# Varying a nanobody against an archaeal PIN domain protein

The target is a PIN domain protein from Archaea: MPSGNTKFLLDTYAWIEYFRGSSKGEIVNDLIDSEIIYTSIISIAELSDKYYRENLSEEWQDRYRFIVSESYIIQLSMEIAQRSGTRKWKLREENEDIGLADAMIIETAIQKKLTLVSGDPHFENLDNLLFLK

The starting nanobody, numbered sequentially along its chain: QVQLVESGGGLVQVGGSLRLSCVVSGSVSRLKLVGWYRQAPGKRREMVADIIGRNNINYAGSVKGRFTISRDNAKKTSYLQMNNVKPEDTGVYYCRLLEFGDYWGQGTQVTVSS

Predicted complex (target, then binder):
Amino acid sequence: MPSGNTKFLLDTYAWIEYFRGSSKGEIVNDLIDSEIIYTSIISIAELSDKYYRENLSEEWQDRYRFIVSESYIIQLSMEIAQRSGTRKWKLREENEDIGLADAMIIETAIQKKLTLVSGDPHFENLDNLLFLK
Amino acid sequence: QVQLVESGGGLVQVGGSLRLSCVVSGSVSRLKLVGWYRQAPGKRREMVADIIGRNNINYAGSVKGRFTISRDNAKKTSYLQMNNVKPEDTGVYYCRLLEFGDYWGQGTQVTVSS
Repeated sequence: MPSGNTKFLLDTYAWIEYFRGSSKGEIVNDLIDSEIIYTSIISIAELSDKYYRENLSEEWQDRYRFIVSESYIIQLSMEIAQRSGTRKWKLREENEDIGLADAMIIETAIQKKLTLVSGDPHFENLDNLLFLK
Repeated sequence: QVQLVESGGGLVQVGGSLRLSCVVSGSVSRLKLVGWYRQAPGKRREMVADIIGRNNINYAGSVKGRFTISRDNAKKTSYLQMNNVKPEDTGVYYCRLLEFGDYWGQGTQVTVSS
């Protein structure tokens, strides 16, 4: 049983699985129902890009409002931003495919002391991760 | 899998009232993002009302003050109460569950007659 003090950062992968209604998304559904949930502003940008590419802009507006209703949005602070490039290249020592957006989200989780929730295989070896299997 | 079944459509006189129901079955614990949409003949499908999360309820301007969306999570059912209906409200009404997947009902016909 997770402690009542654990707080979670859902990454873009986690939100996608939730909105797909997948088995991995069931874990996210339970967290949304019972835990304190955070979302990086970077994930908002990535989701808006994805929904536009897929011609689902109306659905995105409803889901965007849902994310804002059900989680706390973390802005990209100067401290997170100025460290994210270093974070990216440090992470790429183990996984060459990690991007800057990923690094920003991971740095957010680290600085805010949040448990990152993701099923992205690139993240599987991160500390303080709830991996969606 | 998730299935949505609408009921309660039919004929209603101008100025009358009608209540639509949408029963959700399958792997859904609560209705968190549920909406009602409609499509009149020759027109695009449009949002009528939705509930987003716990307290965010939205209505299309054309129905505000006349229609009320609600839900009963114990019965996994959403309702659309239609009051003071107008001929413009004629169409097929669909419910949609959008938060954990994207599911539509088959639709129920509402016809407003004088």

All structures and binding changes described here come from computer predictions, with nothing measured in the lab.

## CDR2 and the neighboring loops

The first variant makes the CDR2 change N58K in the starting design, our initial template, where Asn58 only grazes target Arg65. The two perform about equally in silico, so the template stays. Lys58 brings a positive charge near Arg65, and some CDR3 contacts disappear, but binder Arg30 and Asp50 gain salt bridges that may compensate.

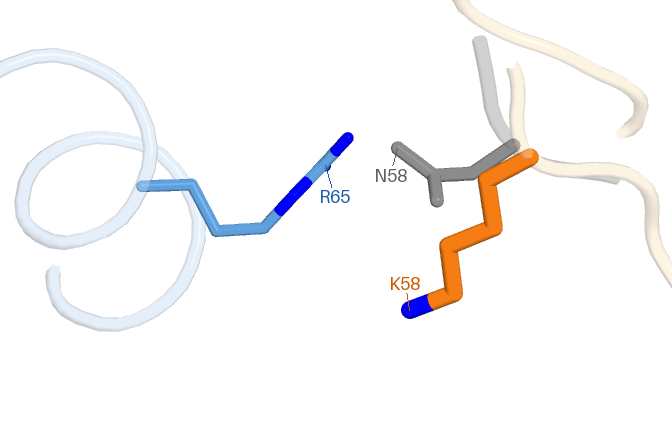
N58K beside target Arg65, with the old side chain gray, the new one orange and target residues blue. Each close-up shows one of several predicted models, with close polar atoms joined by dashes; the description keeps to bonds found in a majority of the models.

The next variant combines R30P and L33P in CDR1, D50E in CDR2 and G101E in CDR3. In the template, Arg30 pairs with target Asp33, Leu33 rests on target Asp62, Arg63 and Phe66, Asp50 lies near the like-charged Asp62, and Gly101 hydrogen-bonds through its backbone to target Phe19 and Arg63.

This variant is expected to be a weaker binder and is dropped. It docks differently, with Pro30 on target Ser69, Ser71 and Tyr72, Pro33 on target Ile36, and neither glutamate in lasting contact. The prolines may reshape CDR1, though no change is tested alone.

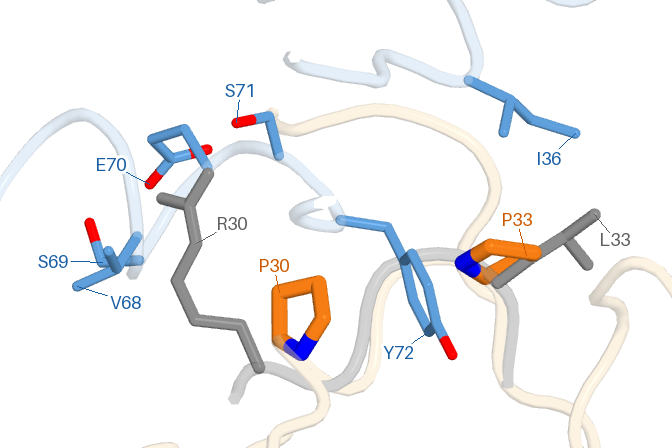
R30P and L33P near target Ile36, Ser69, Ser71 and Tyr72, with the designs superimposed.

## CDR3 and its partners across the target's helices

K32H in CDR1 comes with L98Y, F100R and D102S in CDR3. Lys32 touches target Asn29, Asp33 and Phe66, while Leu98 lies against target Glu59, Asp62 and Arg63. Phe100 covers target Tyr18, Gly21, Gly25 and Glu26, and Asp102 sits near the like-charged Glu59.

The combination underperforms badly in silico and is discarded. No reliable docked structure emerges, so contacts cannot explain the result.

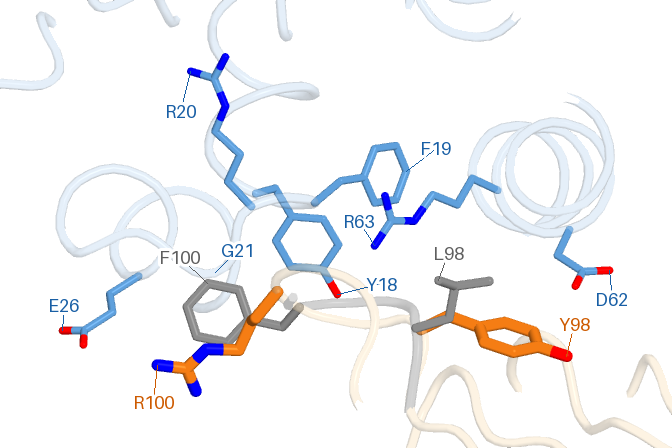
F100R and L98Y near target Tyr18, Phe19, Asp62 and Arg63, with the designs superimposed.

F100L alone replaces the ring lying on target Tyr18, Gly21, Gly25 and Glu26 with a smaller nonpolar side chain. The variant outperforms in silico and becomes the template. Leu100 packs against target Tyr18, Gly21 and Asn29 and forms a backbone-to-backbone hydrogen bond with Tyr18. Glycines leave the target's main chain exposed here, and leucine probably lets the loop settle against it more closely than a rigid ring does.

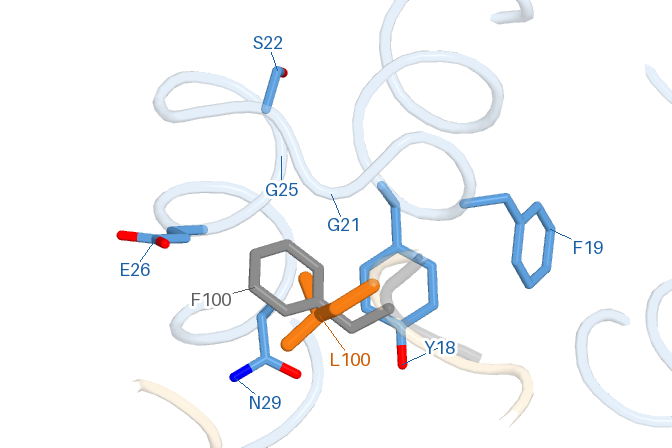
F100L among target Tyr18, Gly21, Gly25, Glu26 and Asn29.

L98D puts an acid in place of a leucine that now rests on target Asp62 and bonds through its backbone to target Arg63. A much weaker binder is expected, and Leu98 stays. Asp98 forms a salt bridge with Arg63, but binder Leu33 and Gly101 lose their contacts with that arginine. The ion pair probably cannot repay the loss of nonpolar packing and the cost of placing an acid near Asp62.

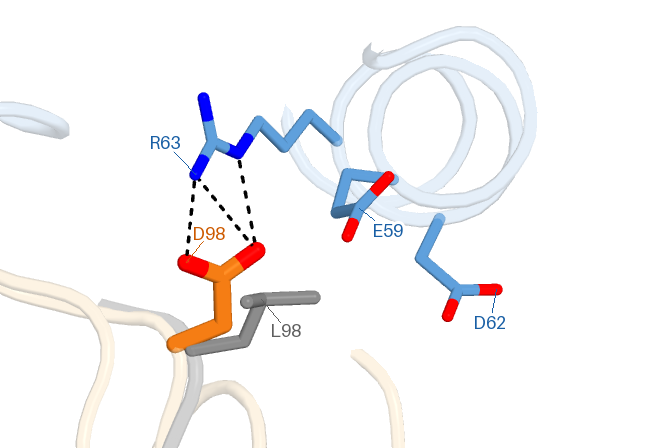
L98D beside target Glu59, Asp62 and Arg63.

Another variant brings together R30E, N58F, R96E and L100F. The template's Arg30 and CDR3 residue Arg96 form salt bridges with target Asp33 and Glu59, respectively. Asn58 brushes target Arg65, and Leu100 holds target Tyr18, Gly21 and Asn29.

In silico, the variant underperforms by a wide margin and is set aside. Its placement is too uncertain to read contacts from. Reversing charges that faced target acids is a plausible cause, as is undoing F100L.

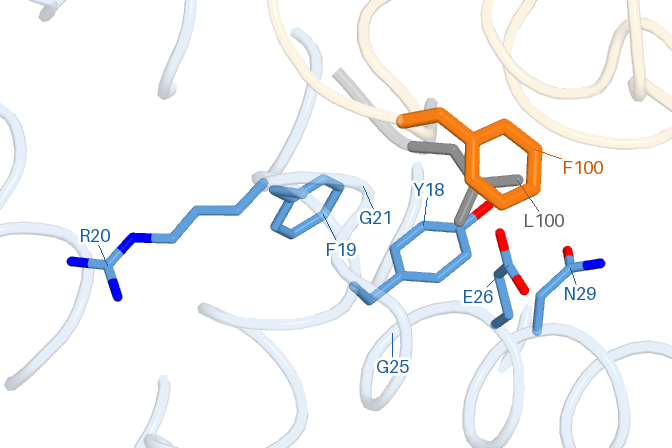
L100F near target Tyr18, Gly21, Gly25 and Asn29.

K32H, L33F, L98F and L100F introduce rings in CDR1 and CDR3. Lys32 currently touches target Asn29, Ile32 and Phe66 and pairs with target Asp33. Leu33 rests on target Arg63 and Phe66, Leu98 on Asp62, and Leu100 on Tyr18, Gly21 and Asn29.

This variant is expected to bind far more weakly, leaving the template unchanged. His32 offers Asp33 a hydrogen bond in place of the salt bridge, and Phe33 keeps only Phe66. Phe98 reaches target Phe19 and Arg63, but the backbone bonds at binder positions 98 and 100 vanish. Together, the rings may be too bulky for a close fit.

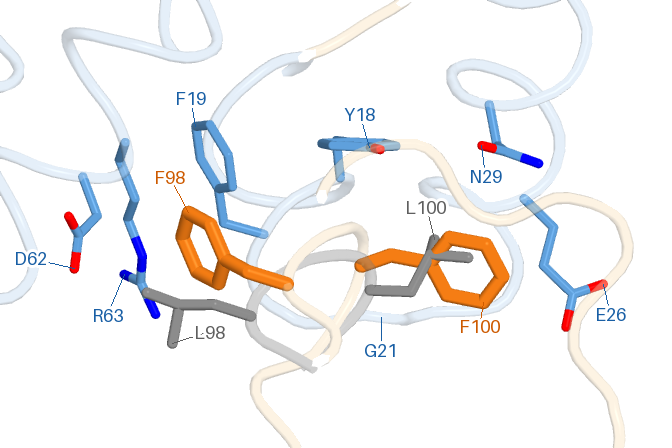
L100F and L98F near target Tyr18, Phe19, Gly21, Asp62 and Arg63.

L98I changes only the branching of the residue that lies on target Asp62 and bonds to Arg63. The variant is expected to be a stronger binder and takes over as the template. Ile98 packs against target Phe19, Asp62, Arg63 and Phe66, while binder Arg96 gains a salt bridge with Asp62. Isoleucine branches nearer the backbone, which seems to direct its carbons toward the target's aromatic rings.

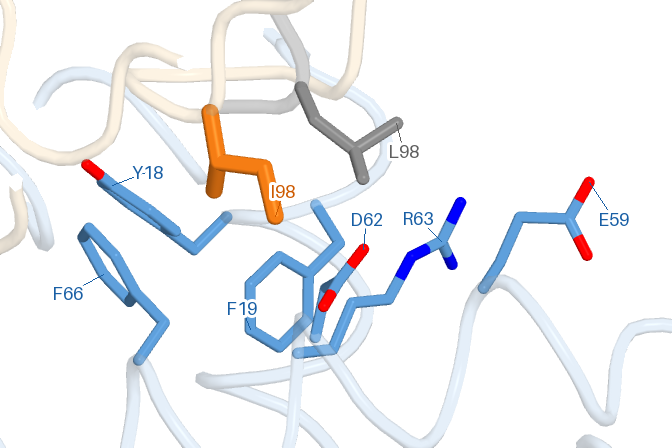
L98I among target Phe19, Asp62, Arg63 and Phe66.

I98Y, E99F, L100R and D102G rework much of CDR3. Ile98 fills the site between target Phe19 and Phe66, and Glu99 skims target Tyr18 and Asn29. Leu100 now spans target Tyr18, Gly21, Gly25, Glu26 and Asn29, and Asp102 pairs with target Arg63.

The variant underperforms severely in silico and is not kept. No dependable binding orientation is predicted, leaving the cause open, although both residues favored in single changes have been replaced.

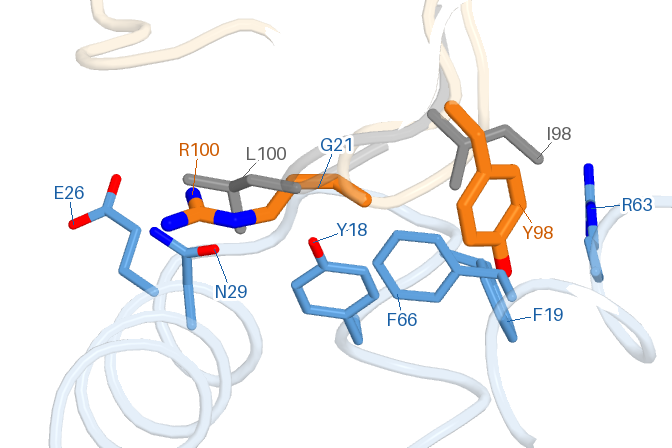
L100R and I98Y near target Tyr18, Phe19, Glu26 and Phe66, with the designs superimposed.

## Around target Asp62 and Arg65

R96Y replaces an arginine that packs and pairs with target Asp62 while lying near the like-charged Arg63. The prediction is a weaker binder, so the template keeps Arg96. Tyr96 still rests on Asp62 but cannot form a salt bridge, and binder Asp102 loses its packing on Arg63. In this setting, the lost attraction apparently outweighs any relief from repulsion.

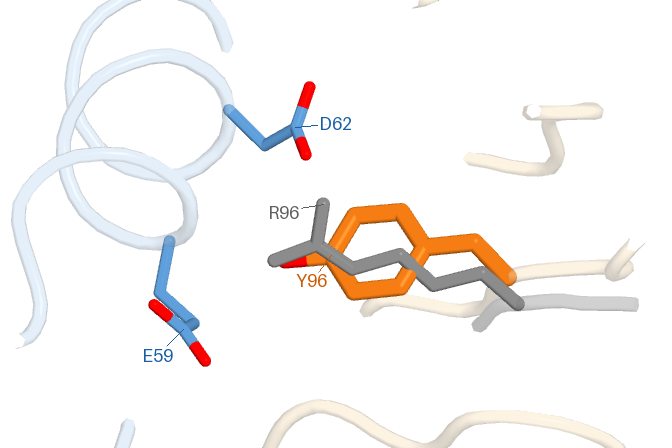
R96Y beside target Glu59 and Asp62.

I98T puts a smaller, polar residue where isoleucine touches target Phe19, Asp62, Arg63 and Phe66. It underperforms sharply in silico and is rejected. Thr98 hydrogen-bonds to Asp62 and, through its backbone, to Arg63, but leaves both phenylalanines. The nanobody shifts, and its framework Tyr37 loses a hydrogen bond to Asp62. As with aspartate, polar contacts seem a poor substitute for nonpolar packing here.

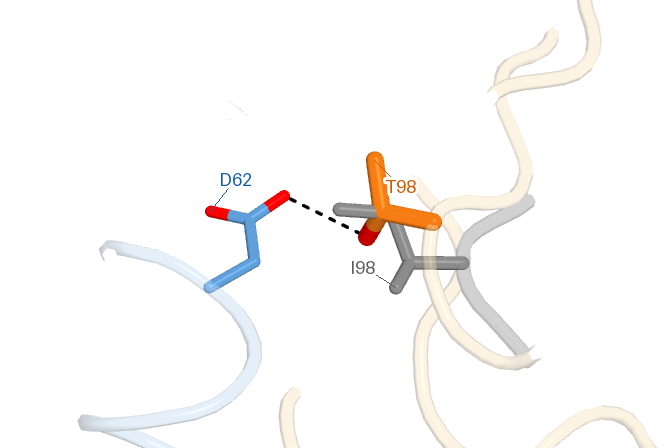
I98T beside target Asp62, with the designs superimposed.

D50Q and I52Y in CDR2 are combined with R96Y and E99Q in CDR3. Asp50 pairs with target Arg65 but lies near the like-charged Asp62, and Ile52 rests on target Arg65, Phe66 and Ser69. Arg96 pairs with Asp62, while Glu99 only brushes target Tyr18 and Asn29.

The variant outperforms in silico, and all four changes enter the template. Gln50 hydrogen-bonds to both Asp62 and Arg65, Tyr52 packs on Arg65 and Ser69, Tyr96 lies on Asp62, and Gln99 hydrogen-bonds to Asn29. A neutral amide can engage opposite charges without repelling either. Removing Asp50 may also make a nearby positive charge less necessary, which would explain why R96Y is tolerated here despite its cost alone. Still, the gain cannot be assigned to any one change.

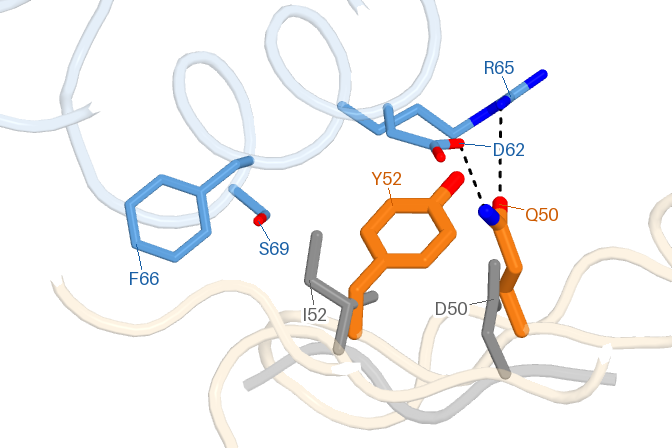
I52Y and D50Q near target Asp62, Arg65, Phe66 and Ser69.

## Around target Tyr18 and Phe19

The next variant carries K32H, Y96R, I98F and L100R. Lys32 pairs with target Asp33 and packs on target Ile32, Phe66 and Glu70. Tyr96 rests on target Asp62, Ile98 reaches target Phe19 and Phe66, and Leu100 covers the patch around target Tyr18.

It is expected to be a much weaker binder and goes no further. Arg96 and Arg100 form salt bridges with target Asp62 and Glu26, respectively. However, His32 loses the ion pair with Asp33, Phe98 makes only glancing contact, and binder positions 100 and 101 lose their backbone bonds to Tyr18. The added charges apparently cannot make up for a poorer fit.

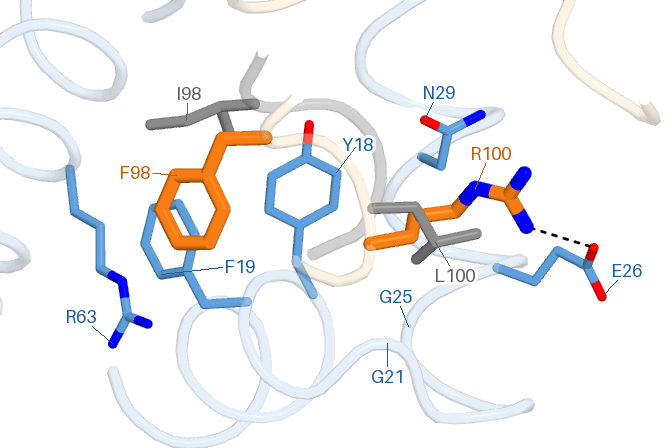
L100R and I98F near target Tyr18, Phe19, Glu26 and Arg63.

R30H, Q50N, N58Y and L100T are then tried together. Arg30 now pairs with target Glu70, Gln50 links target Asp62 and Arg65, Asn58 grazes Arg65, and Leu100 packs around target Tyr18 and bonds to it through the backbone.

The variant underperforms heavily in silico, so the template stands. His30 finds no stable partner, and the shorter Asn50 reaches Asp62 but misses Arg65. Tyr58 packs on Arg65, while Thr100 keeps leucine's contacts and adds a hydrogen bond to target Asn29. The losses at positions 30 and 50 may matter, although threonine also offers less nonpolar surface.

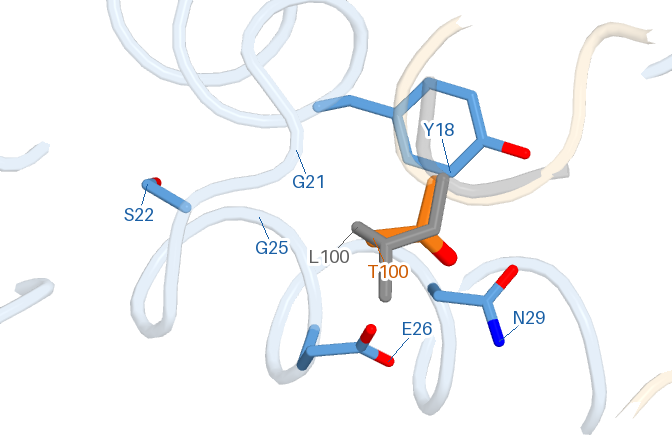
L100T among target Tyr18, Gly21, Gly25, Glu26 and Asn29.

I98V trims one carbon from the side chain touching target Phe19, Asp62, Arg63 and Phe66. The expected result is a weaker binder, and Ile98 is retained. Val98 packs only on Phe19, suggesting that it has suitable chemistry but too little reach.

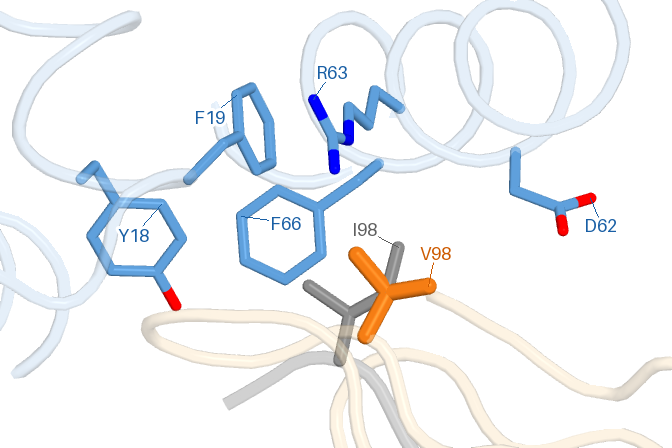
I98V near target Phe19, Asp62, Arg63 and Phe66.

## What the target asks of a binder

The best design carries D50Q, I52Y, R96Y, L98I, E99Q and F100L. It has a confidently predicted interface and is expected to be a much stronger binder than the starting nanobody.

Its sequence is: QVQLVESGGGLVQVGGSLRLSCVVSGSVSRLKLVGWYRQAPGKRREMVAQIYGRNNINYAGSVKGRFTISRDNAKKTSYLQMNNVKPEDTGVYYCYLIQLGDYWGQGTQVTVSS

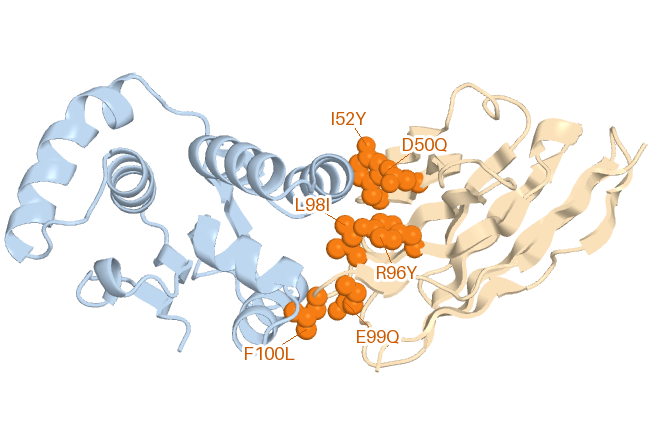
The whole final complex, with the target pale blue, the binder pale orange and side chains that differ from the start as orange spheres.

The predictions favor a closely fitted, aliphatic core in CDR3. Binder position 98 prefers isoleucine, spanning target Phe19 and Phe66. Position 100 prefers leucine to phenylalanine, with its backbone and that of Gly101 bonded to target Tyr18.

Around this core, the favored design places neutral partners on the target's polar residues: Gln50 between Asp62 and Arg65, Tyr52 on Arg65, Tyr96 on Asp62 and Gln99 on Asn29. These are supported only as a group. Framework Tyr37 also hydrogen-bonds to Asp62. The binder's Arg30, Lys32, Arg44 and Asp102 supply salt bridges to target Glu70, Asp33, Glu58 and Arg63, respectively.

The predictions argue against shortening position 98, making it polar, or removing the charge at position 96 alone. Rings at 98, arginine at 100, and histidine or proline in CDR1 also warrant caution, though they appear only in combinations. Overall, the modelled interface favors close packing over new salt bridges gained at its expense.